# Mutating a minibinder against an actinomycete receiver domain

The binder covered one face of a cyclic-phosphate processing Receiver domain-containing protein from Actinomycetes, comprising a helix, a neighboring strand and nearby loops. The target sequence may represent a single domain of that protein.

Target: MSFVLLVDDTRTFRDGREHVRARTSREALAALGGVRQYGHGQLWLDHDLGIVGGFVDSTLPILDELARAASDGEPYPFDLVIVHTSNPVGAATIMQVLERWGYPSRRVPSGDQLVDET

Starting binder, 80 residues: MSAREKLRRIAEEALRRIDREPDPESSQFLYGALAEAFRELGDPMMAAYKKALEIASRPEEEFKEYAKRLFRRILRRVSQ

Computed backbone of the complex, before any changes:
Amino acid sequence: MSFVLLVDDTRTFRDGREHVRARTSREALAALGGVRQYGHGQLWLDHDLGIVGGFVDSTLPILDELARAASDGEPYPFDLVIVHTSNPVGAATIMQVLERWGYPSRRVPSGDQLVDET
Amino acid sequence: MSAREKLRRIAEEALRRIDREPDPESSQFLYGALAEAFRELGDPMMAAYKKALEIASRPEEEFKEYAKRLFRRILRRVSQ
């Protein structure tokens, strides 16, 4: 078993796998530390996270933190960062940051392994 | 260092941080500390992380009150 962090405001895994789900960038930033305690794991990123407190939320703050940690020589020890957003500009942005900072990454089709929780 | 002593230090540090102005490092520390507390109380590893995030996502006053009770309970437990 590995640590699985899903960053998605509306969806969950179709197969019901055990995971931590962060619905907002604030929740995701707090939960990132779990992969360090676990020692390895997966990160699943969307781009658009809806409206939080009247403001548009996104995964950009998570990307900033991944970059910061890597630039400090202590990247988060994710085995794989999976990009599952249907937003093509968002996906390209996320993939470029991940590749720049050496995080193993893969883009998957939106909705392939995720379903709306509601 | 023993598992009990490590957990005592974690709980003490969490109580020191819980009333400070929030910053990203303290938020990650408190998330991990909550998870360690739930694991000590018997939750499976992933369940502990799920519970920790649920608590950490509460409005600030609810989070602080719950977390303080939890860490004080941990300190009492590891002192016996």
């Amino acid at each position: 078993m590995s640590f699985v962090l899903l960053v998605d405001d509306t969806r969950t895994f179709r197969d019901g796998r055990e995971h931590v789900r962060a619905r907002t960038s604030r929740e995701a930033l707090a939960a990132l530390g779990g992969v360090r305690q676990y020692g390895h794991g997966q990160l699943w990123l969307d781009h658009d996270l809806g409206i939080v407190g009247g403001f548009v939320d996104s995964t950009l703050p998570i990307l900033d933190e991944l970059a910061r940690a890597a630039s400090d020589g202590e990247p988060y020890p994710f085995d794989l960062v999976i990009v599952h957003t249907s937003n093509p500009v968002g996906a390209a942005t996320i993939m470029q940051v991940l590749e720049r900072w050496g995080y193993p990454s893969r883009r998957v089709p939106s909705g392939d392994q995720l379903v709306d929780e509601t | 260092m023993s598992a009990r002593e490590k957990l005592r230090r974690i709980a003490e540090e969490a109580l020191r941080r819980i009333d400070r102005e929030p910053d990203p490092e303290s938020s990650q520390f408190l998330y991990g500390a909550l998870a360690e507390a739930f694991r000590e109380l018997g939750d499976p590893m992933m369940a502990a992380y799920k519970k920790a995030l649920e608590i950490a996502s509460r409005p600030e006053e609810e989070f602080k009150e719950y977390a303080k009770r939890l860490f004080r309970r941990i300190l009492r437990r590891v002192s016996q």

The target helix offered small residues (A30, A31, G33, G34) between charged R26 and E27 at one end and Q37 and Y38 at the other. Beside it lay hydrophobic F3 and V20. All structures and binding effects here, however plausible, were computed rather than measured.

## 1. Y31H

Y31H made the design far less likely to bind, by the model. In binder helix 2, the tyrosine had rested against target A30 and A31, whereas the histidine mutant could not be placed reliably. A smaller, more polar ring probably covered this nonpolar patch poorly.

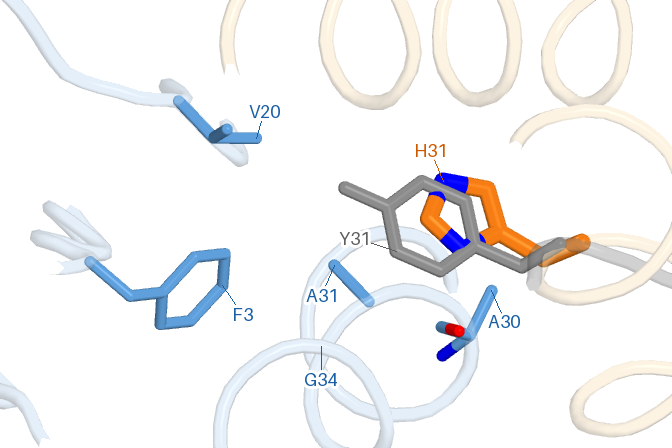
Y31H near target A30, A31 and G34, with the old side chain gray, the new one orange and target residues blue. Here and below, any dashes link polar atoms that lie close in one sampled model; the text follows the consensus of the predictions, so the two can differ.

## 2. S27M + M45V + K50W + L53N

Computed binding fell sharply with S27M + M45V + K50W + L53N. In binder helix 3, M45 had contacted target Y38, K50 had met H19 and V20, and L53 had reached V20, A22, E27 and A31. Lost hydrophobic contact or tryptophan's bulk may have mattered, but the placement was uncertain and no mutation was isolated.

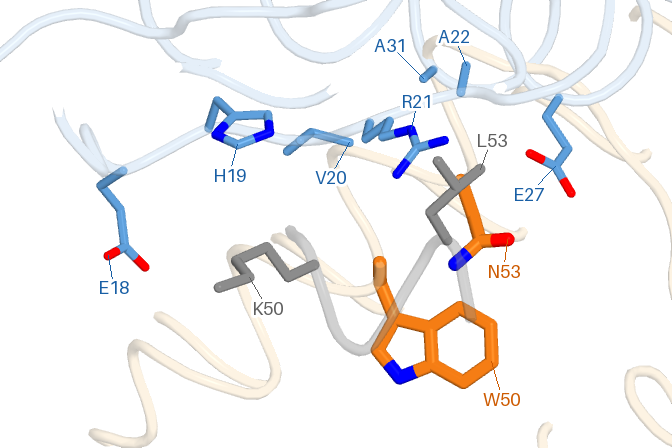
L53N and K50W, overlaid on the earlier pose, near target H19, V20 and E27.

## 3. S26A + A35V + R39I + M45R

The modelled interface improved greatly with S26A + A35V + R39I + M45R. R45 kept methionine's contact with target Y38, reached M1 and hydrogen-bonded to Q37, as suits a long chain with a polar tip. V35 newly touched target Q37, I39 grazed it, and A26 made no lasting contact. Credit could not be divided, and all four were carried forward in the running best.

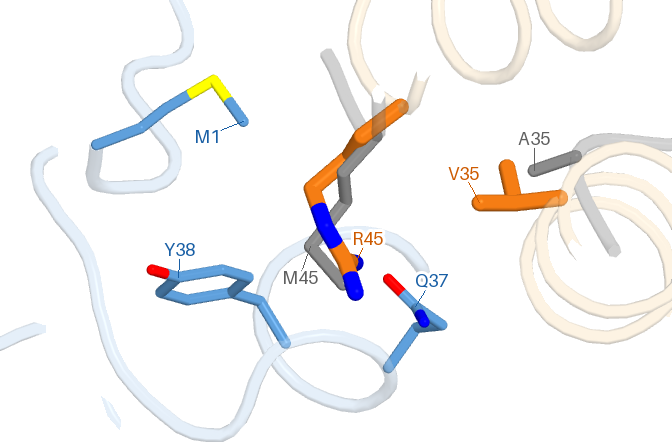
M45R and A35V beside target M1, Q37 and Y38.

## 4. Q28R + Y31I + L53V + F63R

Q28R + Y31I + L53V + F63R was predicted to be strongly deleterious. The pose shifted, and R28 traded hydrogen bonds to target E65 and Y76 for a salt bridge with E65. Y31 had spanned target A30, A31, G33 and G34, but I31 reached only A30. R63 also approached the like-charged target R26, so repulsion and reduced coverage were both possible causes.

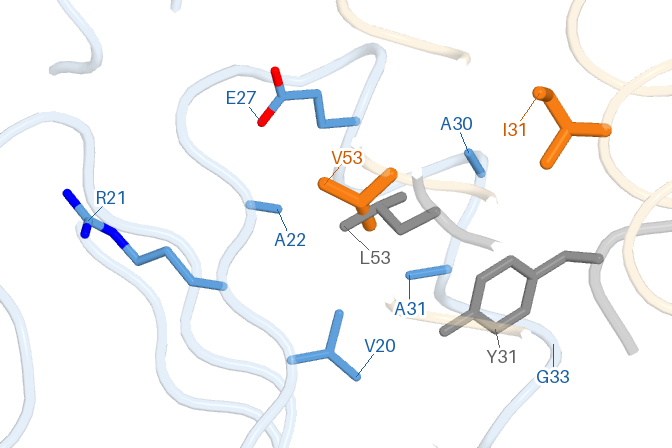
L53V and Y31I near target V20, E27, A30 and A31.

## 5. M46I

The M46I mutant was expected to be a weaker binder. Isoleucine, in helix 3, retained methionine's contacts with target E18 and H19 and added M1. The contacts did not explain the decline, although flexible methionine may have fitted better than a branched chain.

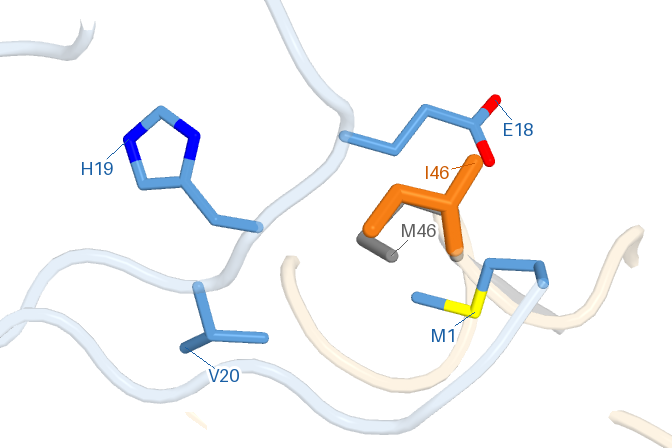
M46I beside target M1, E18 and H19.

## 6. Q28E + Y31Q + M46I + S57A

With Q28E + Y31Q + M46I + S57A, the modelled interface deteriorated severely. No dependable placement emerged. The mutations removed the ring at binder position 31, put an acid where Q28 had bonded to target E65, and deleted a hydroxyl that could bond to target E27. Any of these might have added to the predicted cost of M46I.

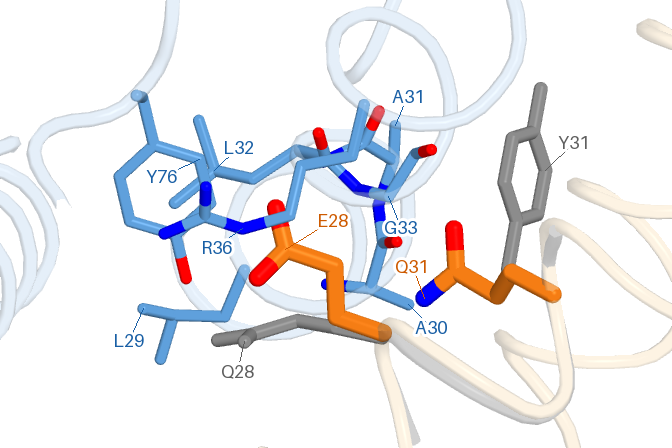
Q28E and Y31Q, overlaid on the earlier pose, near target A30, G33 and Y76.

## 7. Y31L + G32Q + M46L + R58Y

By the model, Y31L + G32Q + M46L + R58Y was much less likely to bind. Its position on the target was unresolved. Binder G32 had lain near target G33 and Q37, where glutamine might have been crowded, and leucine may have covered less of the helix than Y31. Neither explanation was tested alone.

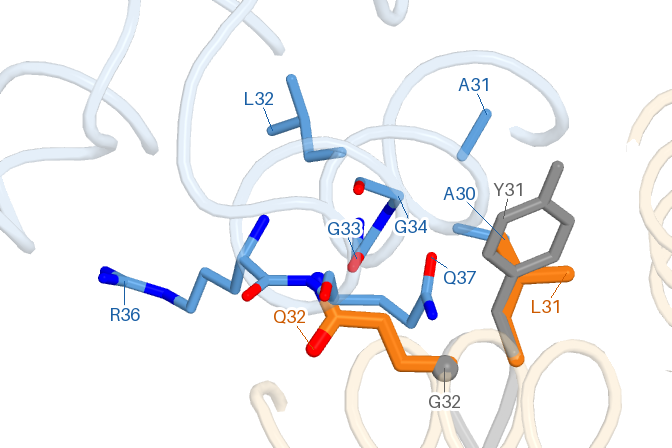
Y31L and G32Q, overlaid on the earlier pose, near target A30, G33 and Q37.

## 8. E25G + Q28S

E25G + Q28S raised computed binding substantially. Binder loop residue E25 had formed a salt bridge with target R68 but sat near the like-charged E65; glycine only brushed both. S28 kept a hydrogen bond to target Y76, nestled against it and bonded to the G33 backbone. Relieved repulsion, a closer fit or both may have helped, and the pair joined the running best.

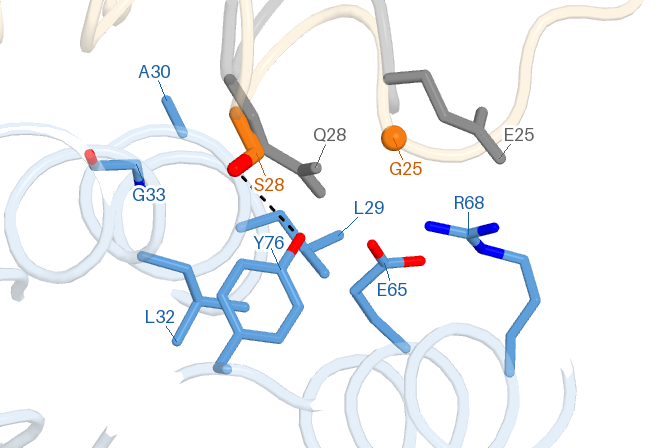
Q28S and E25G near target G33, E65, R68 and Y76.

## 9. Y49D + E60D

Y49D + E60D was expected to be a much weaker binder. In helix 3, Y49 had lain against target F3 and V20; aspartate lost F3 while hydrogen-bonding to Y38. D60 gained a salt bridge with target R26. The new polar bonds perhaps could not offset placing a charge in a hydrophobic patch.

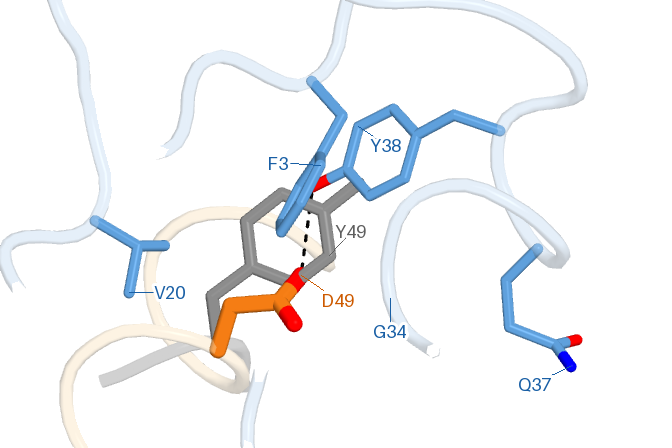
Y49D among target F3, V20 and Y38.

## 10. S27V + A56W

S27V + A56W was predicted to be neutral. V27 added target L29 to serine's contact with A30, and W56 leaned against target R26 and A30. Binder S57 and R58 lost backbone hydrogen bonds to R26, possibly cancelling the gain. Neither mutation was retained.

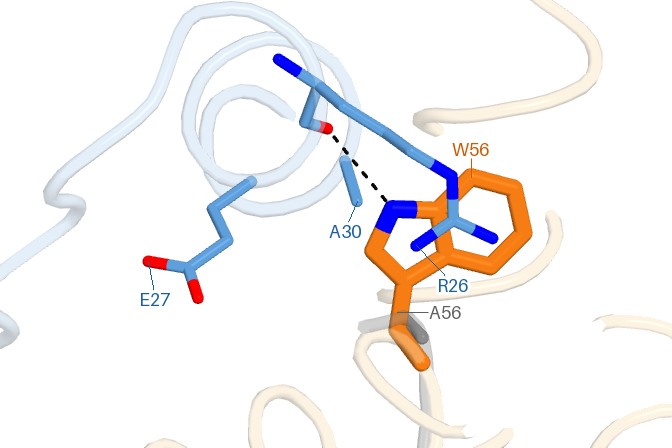
A56W beside target R26, E27 and A30.

## 11. Y49H

Computed binding was essentially unchanged by Y49H. Histidine kept target F3, gave up V20, touched G34, Q37 and Y38, and hydrogen-bonded to Q37. A ring with a polar group apparently sufficed here, but the running best kept tyrosine.

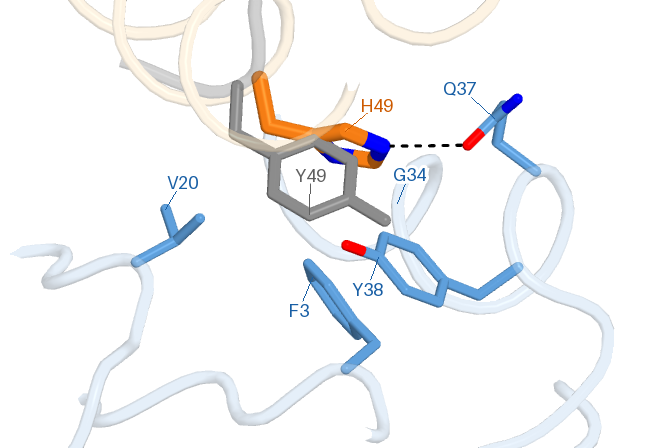
Y49H among target F3, G34, Q37 and Y38.

## 12. Y31L + L53R + P59E + E60A

The model rated Y31L + L53R + P59E + E60A far less likely to bind. Arginine could in principle have paired with target E27, which L53 had touched, but no reliable complex formed in the model. Binder P59 and E60 had only skimmed target R26. The renewed loss of Y31 was a plausible, unisolated cause.

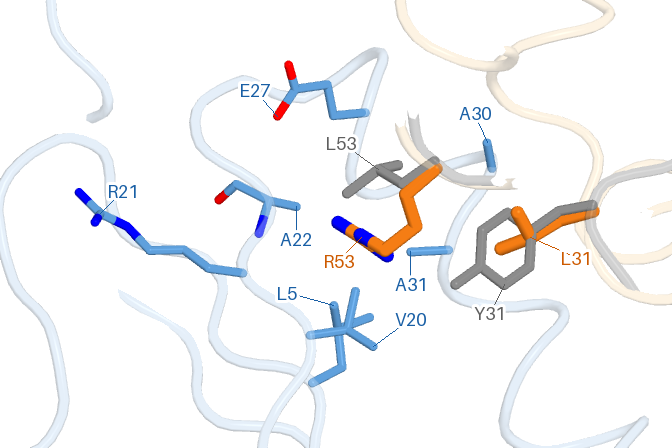
Y31L and L53R, overlaid on the earlier pose, near target E27, A30 and A31.

## 13. Y49I

Y49I was predicted to be deleterious. Isoleucine preserved tyrosine's contacts with target F3 and V20 and added Y38, while binder R45 lost target M1. Hydrophobicity alone seemed insufficient, perhaps because this site preferred a flat ring capable of hydrogen bonding.

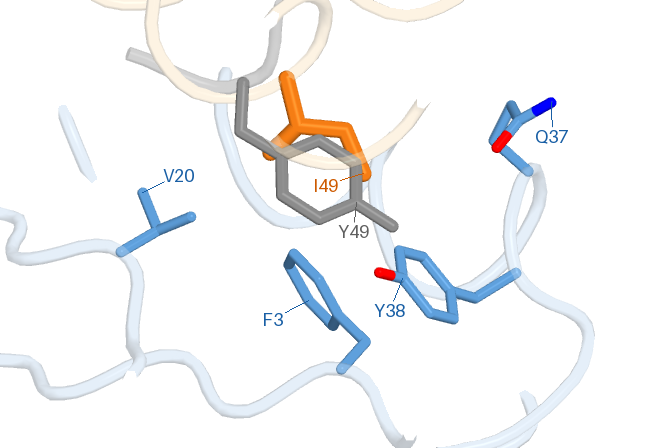
Y49I among target F3, V20 and Y38.

## 14. S27D

S27D left the modelled interface about as good as before. Aspartate touched target A30 as serine had, suggesting that this binder loop position tolerated charge. A salt bridge appeared between binder E60 and target R26 without evident benefit, and the mutation was not kept.

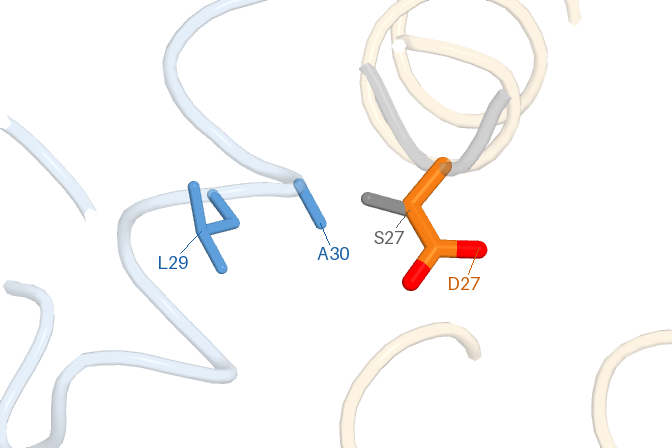
S27D beside target L29 and A30.

## 15. D43S

Computed binding went up with D43S. Neither residue at this binder loop position made lasting contact with the target, so the effect was presumably indirect, through loop shape or charge. Elsewhere, binder D23 paired with target R26 and Y49 hydrogen-bonded to Q37, while a few contacts were lost. S43 entered the running best.

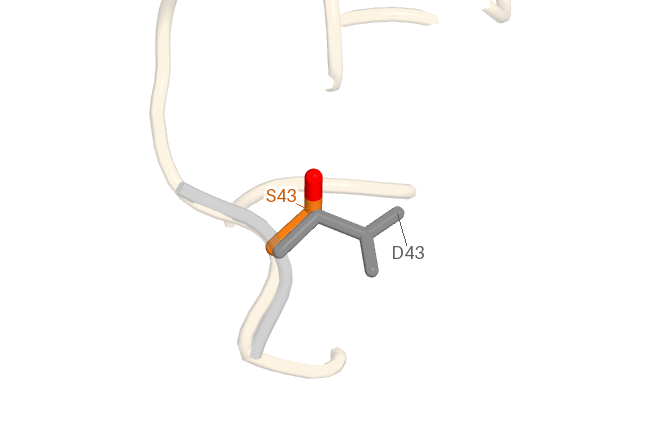
D43S, with no target residue close enough to be drawn.

## 16. Y49E

The Y49E mutant was expected to be a far weaker binder. Tyrosine had contacted target F3 and V20 and bonded to Q37, whereas glutamate left the binder without a credible placement. As suspected for aspartate, a negative charge probably suited these nonpolar neighbors poorly.

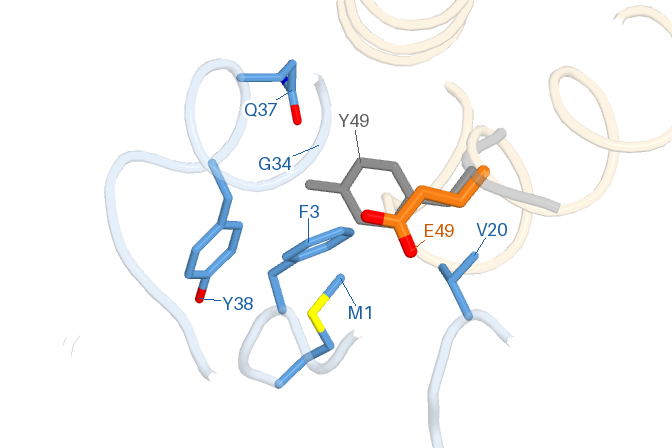
Y49E, overlaid on the earlier pose, near target F3, V20 and Q37.

## What the predictions favored

Mutant 15 was the best overall, with a confidently modelled interface and far better predicted binding than the start. It carried E25G + S26A + Q28S + A35V + R39I + D43S + M45R.

Final binder: MSAREKLRRIAEEALRRIDREPDPGASSFLYGALVEAFIELGSPRMAAYKKALEIASRPEEEFKEYAKRLFRRILRRVSQ

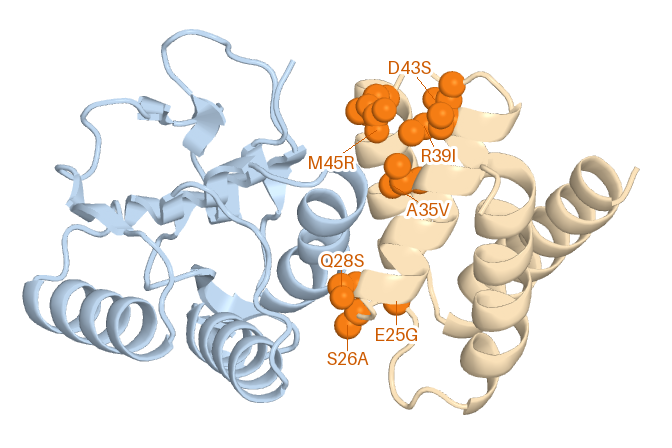
The final complex, with the target pale blue, the binder pale orange and side chains differing from the start as orange spheres.

The predictions favored tyrosine at binder position 31, covering the target's alanines and glycines; every mutant lacking it fared far worse, though only histidine was tested alone. Position 49 needed a ring, tyrosine or histidine, beside target F3. Methionine was preferred to isoleucine at 46, against target E18 and H19.

Combined mutations supported a small hydrogen-bonding residue at binder position 28 beside target Y76, and valine at 35 with arginine at 45 around target Q37. Away from the contacts, serine was favored over aspartate at 43.

The changes to avoid were replacing Y31, putting an acid at 49 and, less certainly, placing like charges near target E65 or R26. Extra contacts or salt bridges did not by themselves ensure better predicted binding.